Interviewer: The site on this DUF4864 domain-containing protein from Opitutae combines an exposed strand edge with helices bearing both greasy and charged side chains. How does a small binder satisfy backbone hydrogen bonds, nonpolar surface and charge all at once?

The target is MRGWVVAFLGIWLATATAGAPERAESWRLSPAETRDAVRATVAAQLQALRAGKFDAAYALAASGIRRQFTAPGFAAMLRRGYPALLEHRRFEAGLVRGDRERHAQVTFTVYDAADTAKDYRYTLVNEDGRWLIEGVVAGRAEPSRGI

The starting 70-residue minibinder is QEEVGFLSPRLMRPLLIEQGIDPGSITSPEDGERAYEELKRILVEKGRLKPYHYDFFKLQFDNFVKEHLQ

In silico complex, binder last:
Amino acid sequence: MRGWVVAFLGIWLATATAGAPERAESWRLSPAETRDAVRATVAAQLQALRAGKFDAAYALAASGIRRQFTAPGFAAMLRRGYPALLEHRRFEAGLVRGDRERHAQVTFTVYDAADTAKDYRYTLVNEDGRWLIEGVVAGRAEPSRGI
Amino acid sequence: QEEVGFLSPRLMRPLLIEQGIDPGSITSPEDGERAYEELKRILVEKGRLKPYHYDFFKLQFDNFVKEHLQ
Repeated sequence: MRGWVVAFLGIWLATATAGAPERAESWRLSPAETRDAVRATVAAQLQALRAGKFDAAYALAASGIRRQFTAPGFAAMLRRGYPALLEHRRFEAGLVRGDRERHAQVTFTVYDAADTAKDYRYTLVNEDGRWLIEGVVAGRAEPSRGI
Repeated sequence: QEEVGFLSPRLMRPLLIEQGIDPGSITSPEDGERAYEELKRILVEKGRLKPYHYDFFKLQFDNFVKEHLQ
């Protein structure tokens, strides 16, 4: 029989990405209006955290986060686990990528008084027209320097 | 190698899948506890979950299980 449409070249067949190929392709650079809104949300939260305005920072968290924590509980978590987000002197926004739907990701680099950098990758969701933070992972000092 | 921070329940599913744990196998609270222990073990072994986050991570995972089980 024919129908050996068999010769996929392959490495993608062997790559575990074959199990989730569309996710990598679904994450594309966001258009300018989404990029600006996503960056503005994270910047606003970082500014609120540095200023000790924890209620304002909590309001920028997505509903999934707010269901897990009260505002004081959210503040306590941030003080214990994420001092760099409270003690930063400046930050830089990275590229915004989205799933072309309701989700976006952006890495922010924060810098302390000694200019030590730490990277945080934020995941955001759009809830009723607002981009809100639903997760963060802390990166090790990834050699993203100098791109 | 990214250290786990705070995550909404929606983000627990991709985290489980990434670590080879089928979220569909969680059909009871007891399954949830087993999945939690396995996930925690893996993340701690990889240096992705630190002791100062254990209680927050447990809280976040339990909220995911509640929503997952309805």

Designer: The starting design lays its first strand along the target's Val136 and Ala138, its first helix by the target's Glu134, and its third helix across the target's Gln68, Phe69 and Met77. All structures and binding changes here are computed predictions, not measurements.

Interviewer: The binder's Asn63, in the third helix, rests against the target's Gln68. Is Asn63Phe predicted to gain affinity?

Designer: Yes, by a large margin. Phe63 lies against both Arg67 and Gln68 of the target, and a broad ring probably covers their long side chains better than a short amide does. This variant becomes the parent sequence.

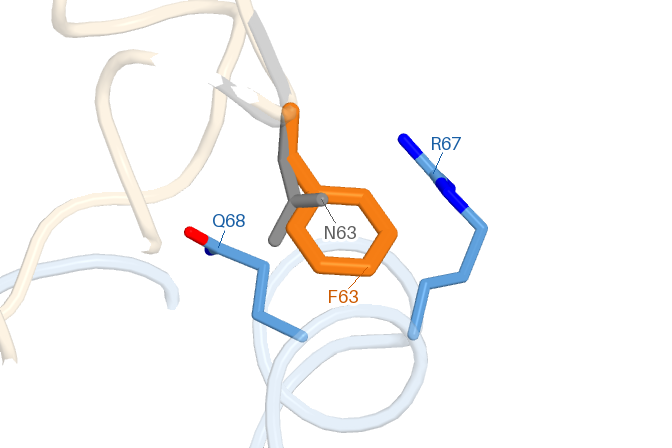
Asn63Phe beside Arg67 and Gln68, with the old side chain gray, the new one orange and target residues blue. Only one of the repeated predictions is pictured each time, with dashes for its possible hydrogen bonds; the description keeps to bonds found in a majority of the models.

Interviewer: The binder's Glu3 makes a backbone hydrogen bond with the target's Ala138, and its Leu59 now touches the target's Gln68. Is predicted binding worse or better with Glu3Gln and Leu59Ala?

Designer: Much worse, so the parent stays. Gln3 keeps the backbone bond, but Ala59 makes no lasting contact. Lost nonpolar coverage is a plausible cause, though the removed charge could also matter.

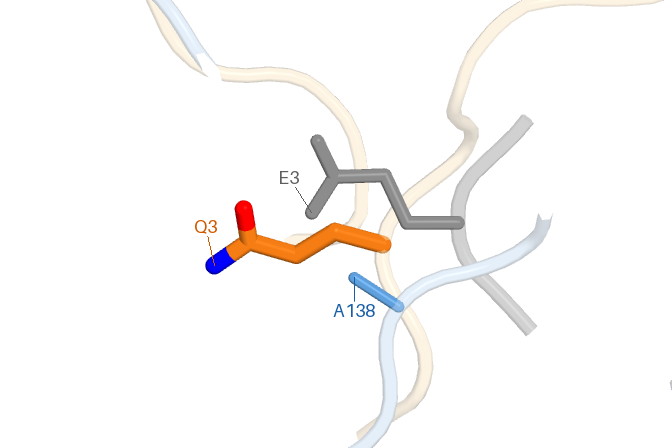
Glu3Gln beside the target's Ala138.

Interviewer: Binder Gly5 pairs through its backbone with target Val136, while binder Tyr52 touches target Arg80 and Gly81. Suppose Gly5Leu and Tyr52Val are introduced. What happens?

Designer: Binding is expected to improve, and both swaps enter the parent sequence. Leu5 keeps the pairing and reaches the target's Tyr82, Tyr120 and Val136 through Ala138. Val52 retains Arg80 but loses Gly81. Filling a nonpolar patch with leucine may help, but the swaps share the credit.

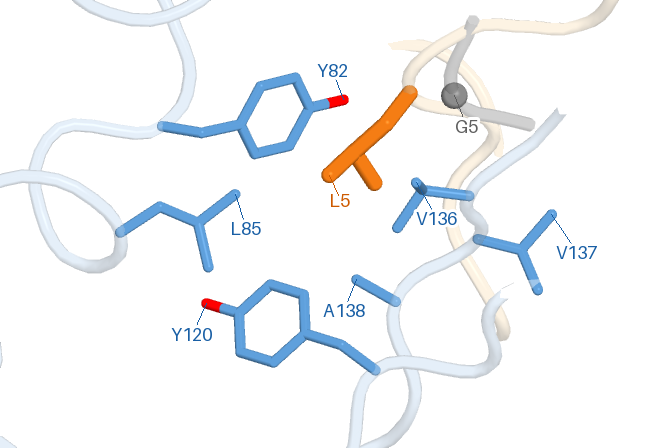
Gly5Leu among the target's Tyr82, Tyr120, Val136, Val137 and Ala138.

Interviewer: The binder's Phe6 nestles among target residues including Ile65, Phe74, Met77 and Leu78, and its Phe56 meets Met77 and Arg80. Are Phe6Trp and Phe56Ser favourable together?

Designer: No, the prediction is strongly unfavourable, and both are dropped. Trp6 keeps Ile65 but loses Phe74, Met77 and Leu78, while Ser56 touches only Met77. A small hydroxyl group may suit that greasy surface poorly, and the larger ring may also sit awkwardly in this setting.

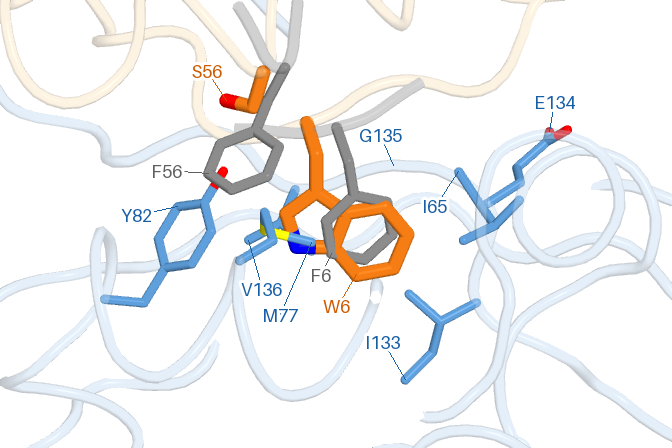
Phe6Trp and Phe56Ser with the target's Ile65, Met77, Tyr82 and Ile133 through Val136.

Interviewer: Gln60, in the binder's third helix, lies against the target's Gln68 and Phe69. Does Gln60Leu raise the modelled affinity?

Designer: No, it lowers it sharply and is not kept. Leu60 adds contact with the target's Ile65, but the binder shifts. Its Leu7 loses a backbone hydrogen bond to target Gln68, and its Asp55 loses a salt bridge to target Arg80. The branched side chain seems to gain local packing at the expense of the wider fit.

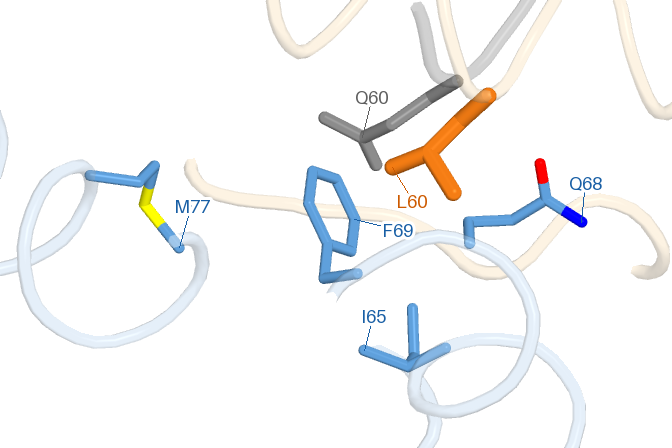
Gln60Leu near the target's Ile65, Gln68, Phe69 and Met77.

Interviewer: Neither Ile17 in the binder's first helix nor Arg48 in one of its loops keeps up contact with the target. Is binding worse or better with Ile17Val and Arg48His?

Designer: Far worse in the prediction, so the parent stands. Val17 stays off the target, and His48 meets the target's Trp4. These contacts don't explain the loss.

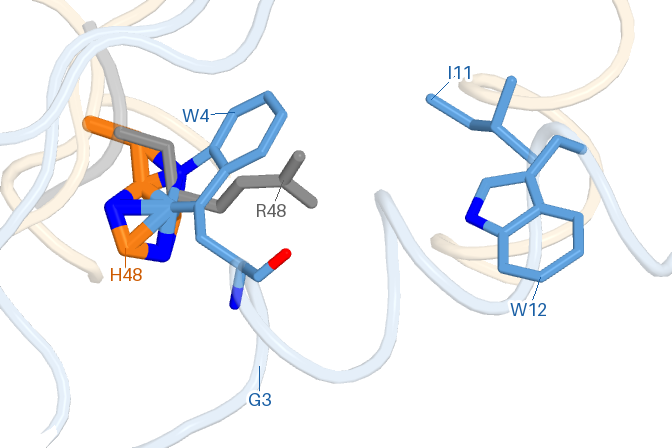
Arg48His near the target's Gly3, Trp4, Ile11 and Trp12.

Interviewer: Binder Leu7 has that backbone bond to target Gln68, and binder Glu18 only grazes target Gly10 and Ile11. What would Leu7Asn with Glu18Phe do?

Designer: Predicted binding weakens greatly, and neither is kept. The binder can no longer be placed reliably, so there are no new contacts to interpret. Trading a nonpolar residue for a polar one and vice versa might disturb its fold, but that is speculation.

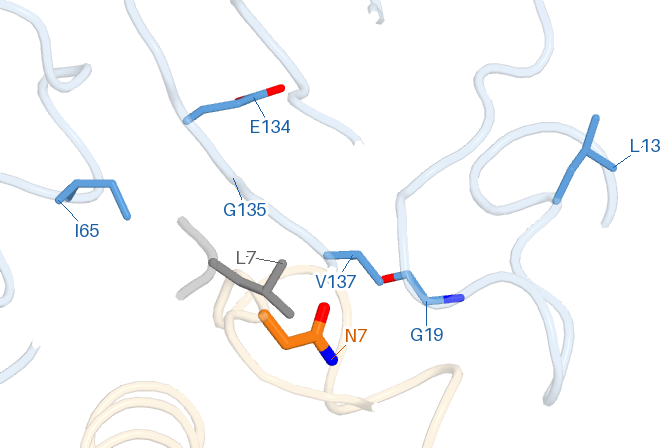
Leu7Asn with the target's Leu13, Gly19, Ile65, Glu134, Gly135 and Val137.

Interviewer: Pro14, in the binder's first helix, has no regular partner, and its Phe56 still meets target Met77 and Arg80. Is Pro14Arg with Phe56Ile a favourable change?

Designer: Yes, it is predicted to be, and this becomes the parent sequence. The binder shifts, with Ile56 against target Phe69 and Met77, while its Phe6 loses side-chain contacts. Arg14 sits near the target's Arg23, a pairing of like charges that hardly explains a gain. Isoleucine may fit the nonpolar patch better, or removing proline may steady the helix.

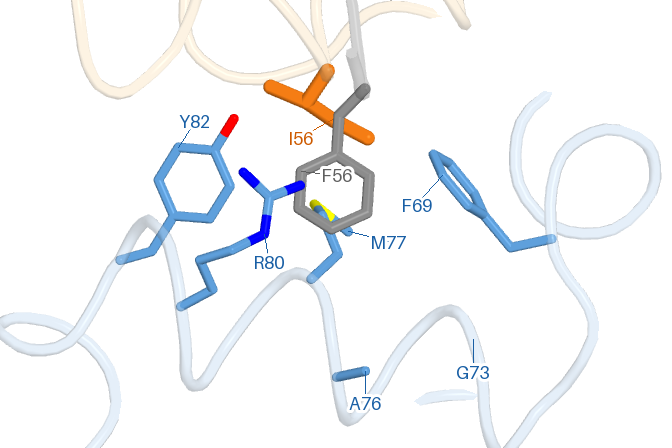
Phe56Ile among the target's Phe69, Ala76, Met77, Arg80 and Tyr82.

Interviewer: The binder's Leu5 covers the patch around target Tyr82 and Tyr120, and its Phe6 now holds only a backbone bond to target Val136. Do Leu5Gly and Phe6Trp gain affinity?

Designer: No, predicted affinity is about unchanged, so the parent remains. Gly5 keeps just the backbone pairing, while Trp6 reaches the target's Ile65, Phe74, Met77, Leu78, Tyr82 and Leu85. The larger ring may make up for the missing leucine. Tryptophan can evidently be accommodated, at least beside glycine.

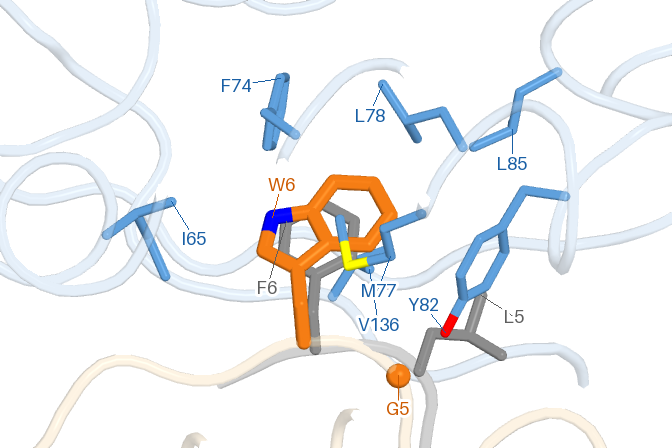
Phe6Trp and Leu5Gly with the target's Ile65, Phe74, Met77, Leu78, Tyr82 and Val136.

Interviewer: Back to the binder's Gln60, against target Gln68 and Phe69. Is binding worse or better with Gln60Gly?

Designer: Worse, by the prediction, and glutamine stays. Gly60 only brushes Gln68, and binder Leu59 loses Phe69. Glycine removes packing and tends to loosen helices. Since leucine also loses, the position seems to favour glutamine's particular shape and polar tip.

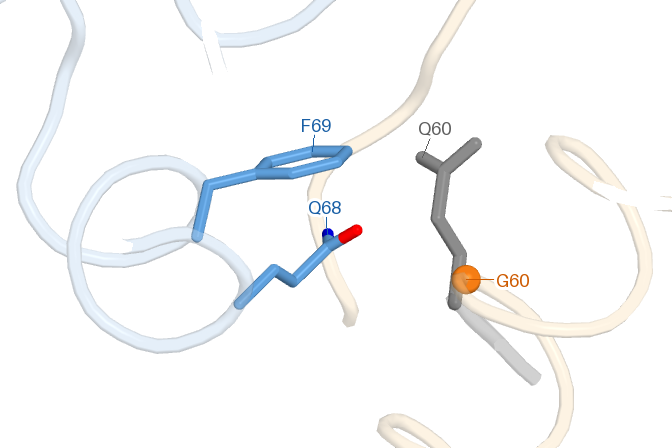
Gln60Gly beside the target's Gln68 and Phe69.

Interviewer: The binder's Glu3 and Phe6 make backbone bonds to target Ala138 and Val136, respectively. Suppose they become Glu3Lys and Phe6His?

Designer: Binding would probably weaken, so neither goes forward. Both bonds survive, and His6 touches target Ile65, Met77 and Val136. A polar ring in greasy surroundings could be costly, as could the charge reversal, and this variant cannot separate them.

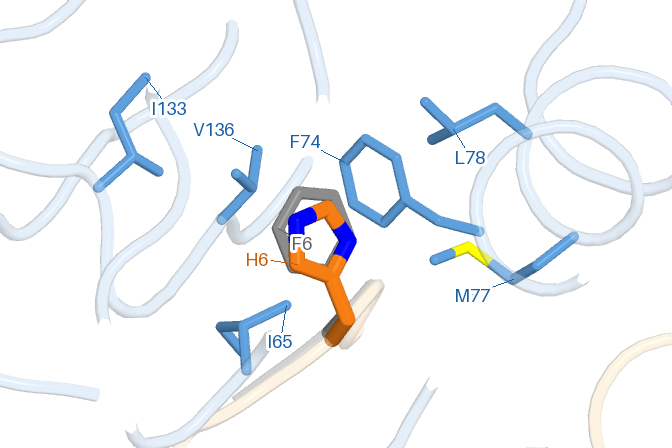
Phe6His among the target's Ile65, Phe74, Met77, Leu78, Ile133 and Val136.

Interviewer: Glu67, near the end of the binder's third helix, forms a salt bridge with the target's Arg67. Is Glu67Asp favourable?

Designer: It is predicted to be neutral, and the parent keeps glutamate. Asp67 makes the same bridge, probably because the flexible arginine can reach either acid.

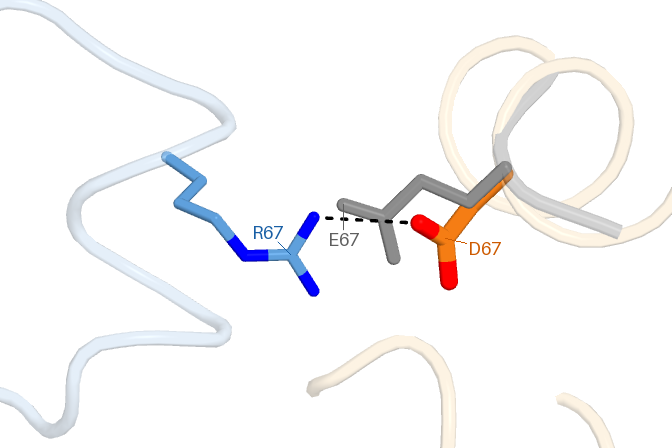
Glu67Asp beside the target's Arg67.

Interviewer: Leu11, in the binder's first helix, rests on the target's Thr123 and Glu134. Is Leu11Ala a gain-of-affinity swap?

Designer: No, predicted affinity falls steeply, and leucine stays. Ala11 loses Thr123 and scarcely reaches Glu134. Leucine's nonpolar bulk probably seats this helix on the target's strands, across a gap that a methyl group cannot fill.

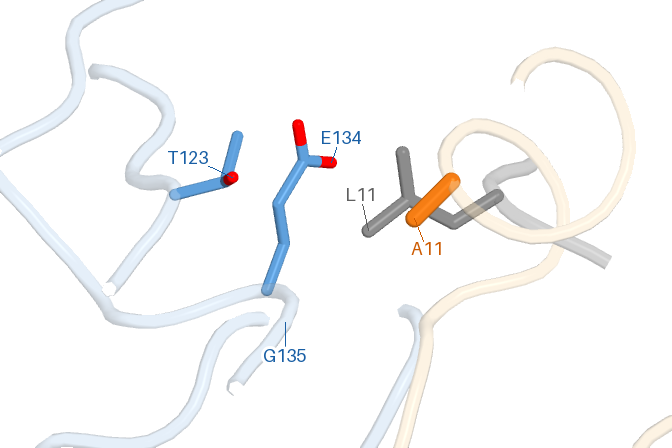
Leu11Ala near the target's Thr123, Glu134 and Gly135.

Interviewer: The binder's Ser8, in a loop, touches target Gly64 and hydrogen-bonds to Glu134, while its Ile56 meets target Phe69 and Met77. Is binding worse or better with Ser8Asn and Ile56Thr?

Designer: The prediction is much worse, and both are discarded. Yet Asn8 keeps those partners and adds target Ile65, and Thr56 keeps its neighbours too, so the contacts alone give no explanation. Threonine brings a hydroxyl to a greasy patch, as serine does, and asparagine might crowd the loop.

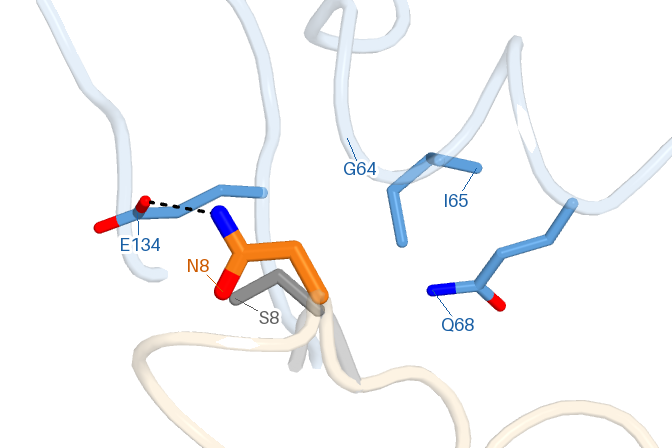
Ser8Asn beside the target's Gly64, Ile65, Gln68 and Glu134.

Interviewer: Binder Leu5 spans target Tyr82, Tyr120 and Val136 through Ala138. What would happen with Leu5Ile?

Designer: Little change is expected, and leucine remains. Ile5 covers the same residues and keeps the strand pairing, though the backbone bond to Tyr82 goes. The patch appears to accept either branched shape.

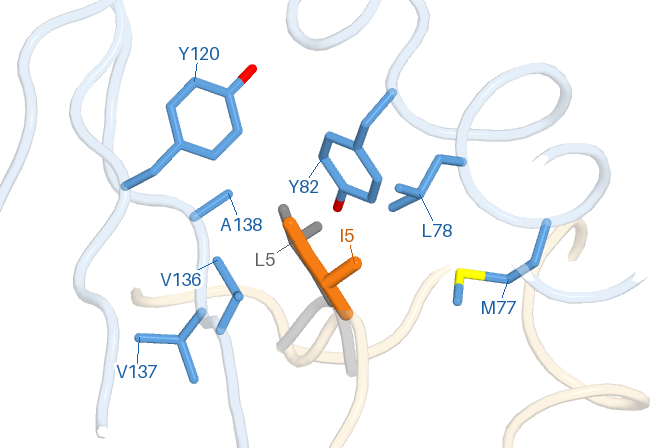
Leu5Ile among the target's Tyr82, Tyr120, Val136, Val137 and Ala138.

Interviewer: The binder's Glu18 has no persistent target contact in this parent. Is Glu18Ala favourable?

Designer: It is computed to be neither helpful nor harmful, so the parent is unchanged. Ala18 just skims the target's Ile147, which fits a peripheral position contributing little.

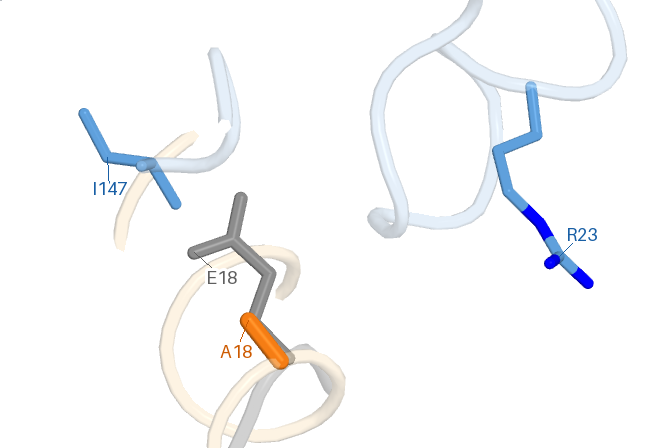
Glu18Ala near the target's Arg23 and Ile147.

Interviewer: Binder Glu3 pairs with target Ala138, and binder Leu11 lies on target Thr123 and Glu134. Do Glu3Arg and Leu11His gain affinity?

Designer: No, they greatly reduce predicted affinity and are not kept. Arg3 holds the backbone bond, but the binder shifts and His11 touches only Thr123. That fits a need for leucine-like packing, though the charge reversal may contribute.

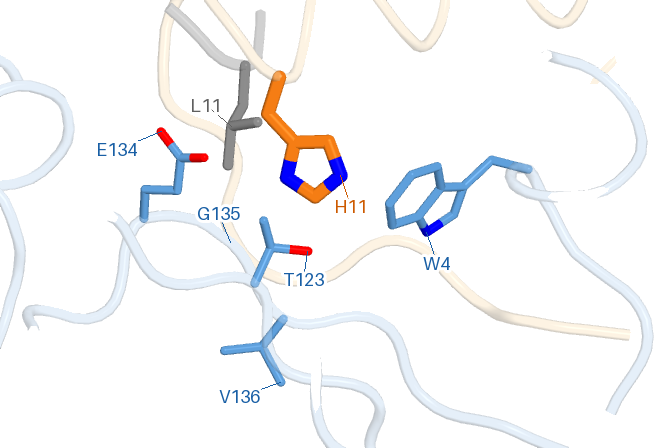
Leu11His near the target's Trp4, Thr123 and Glu134 through Val136.

Interviewer: Which design comes out best overall?

Designer: The one carrying Gly5Leu, Pro14Arg, Tyr52Val, Phe56Ile and Asn63Phe. It is predicted to bind far better than the start, with a confidently modelled interface.

Its sequence is QEEVLFLSPRLMRRLLIEQGIDPGSITSPEDGERAYEELKRILVEKGRLKPVHYDIFKLQFDFFVKEHLQ

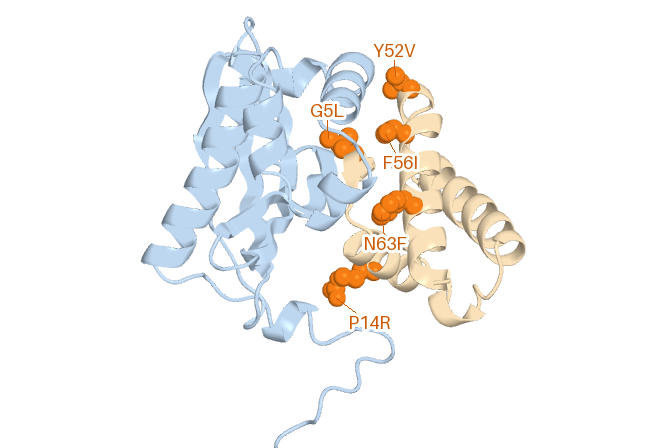
The final complex, with the target pale blue, the binder pale orange and side chains that differ from the start as orange spheres.

Interviewer: So what does this target want from a binder?

Designer: The predictions favour a strand paired with the target's Val136 and Ala138, with a helix supported on either side. On that strand, binder position 5 suits leucine or isoleucine next to Phe6, although glycine with tryptophan does about as well. Binder Ser8 and Arg10 engage the target's Glu134, and Leu11 supplies bulk over the target's Thr123.

Along the third helix, they favour phenylalanine at 63 against target Arg67 and Gln68, glutamine at 60, and either acid at 67. Nonpolar residues at 56 and 59, by target Phe69 and Met77, also look preferable, though that evidence comes from paired swaps.

The clearest things to avoid are alanine at binder position 11 and leucine or glycine at 60. More tentatively, avoid small polar residues at 56 and keep the acid at 3, since every variant with those changes loses, but always alongside another swap. Extra contacts alone are a poor guide, especially when they displace the rest of the predicted interface.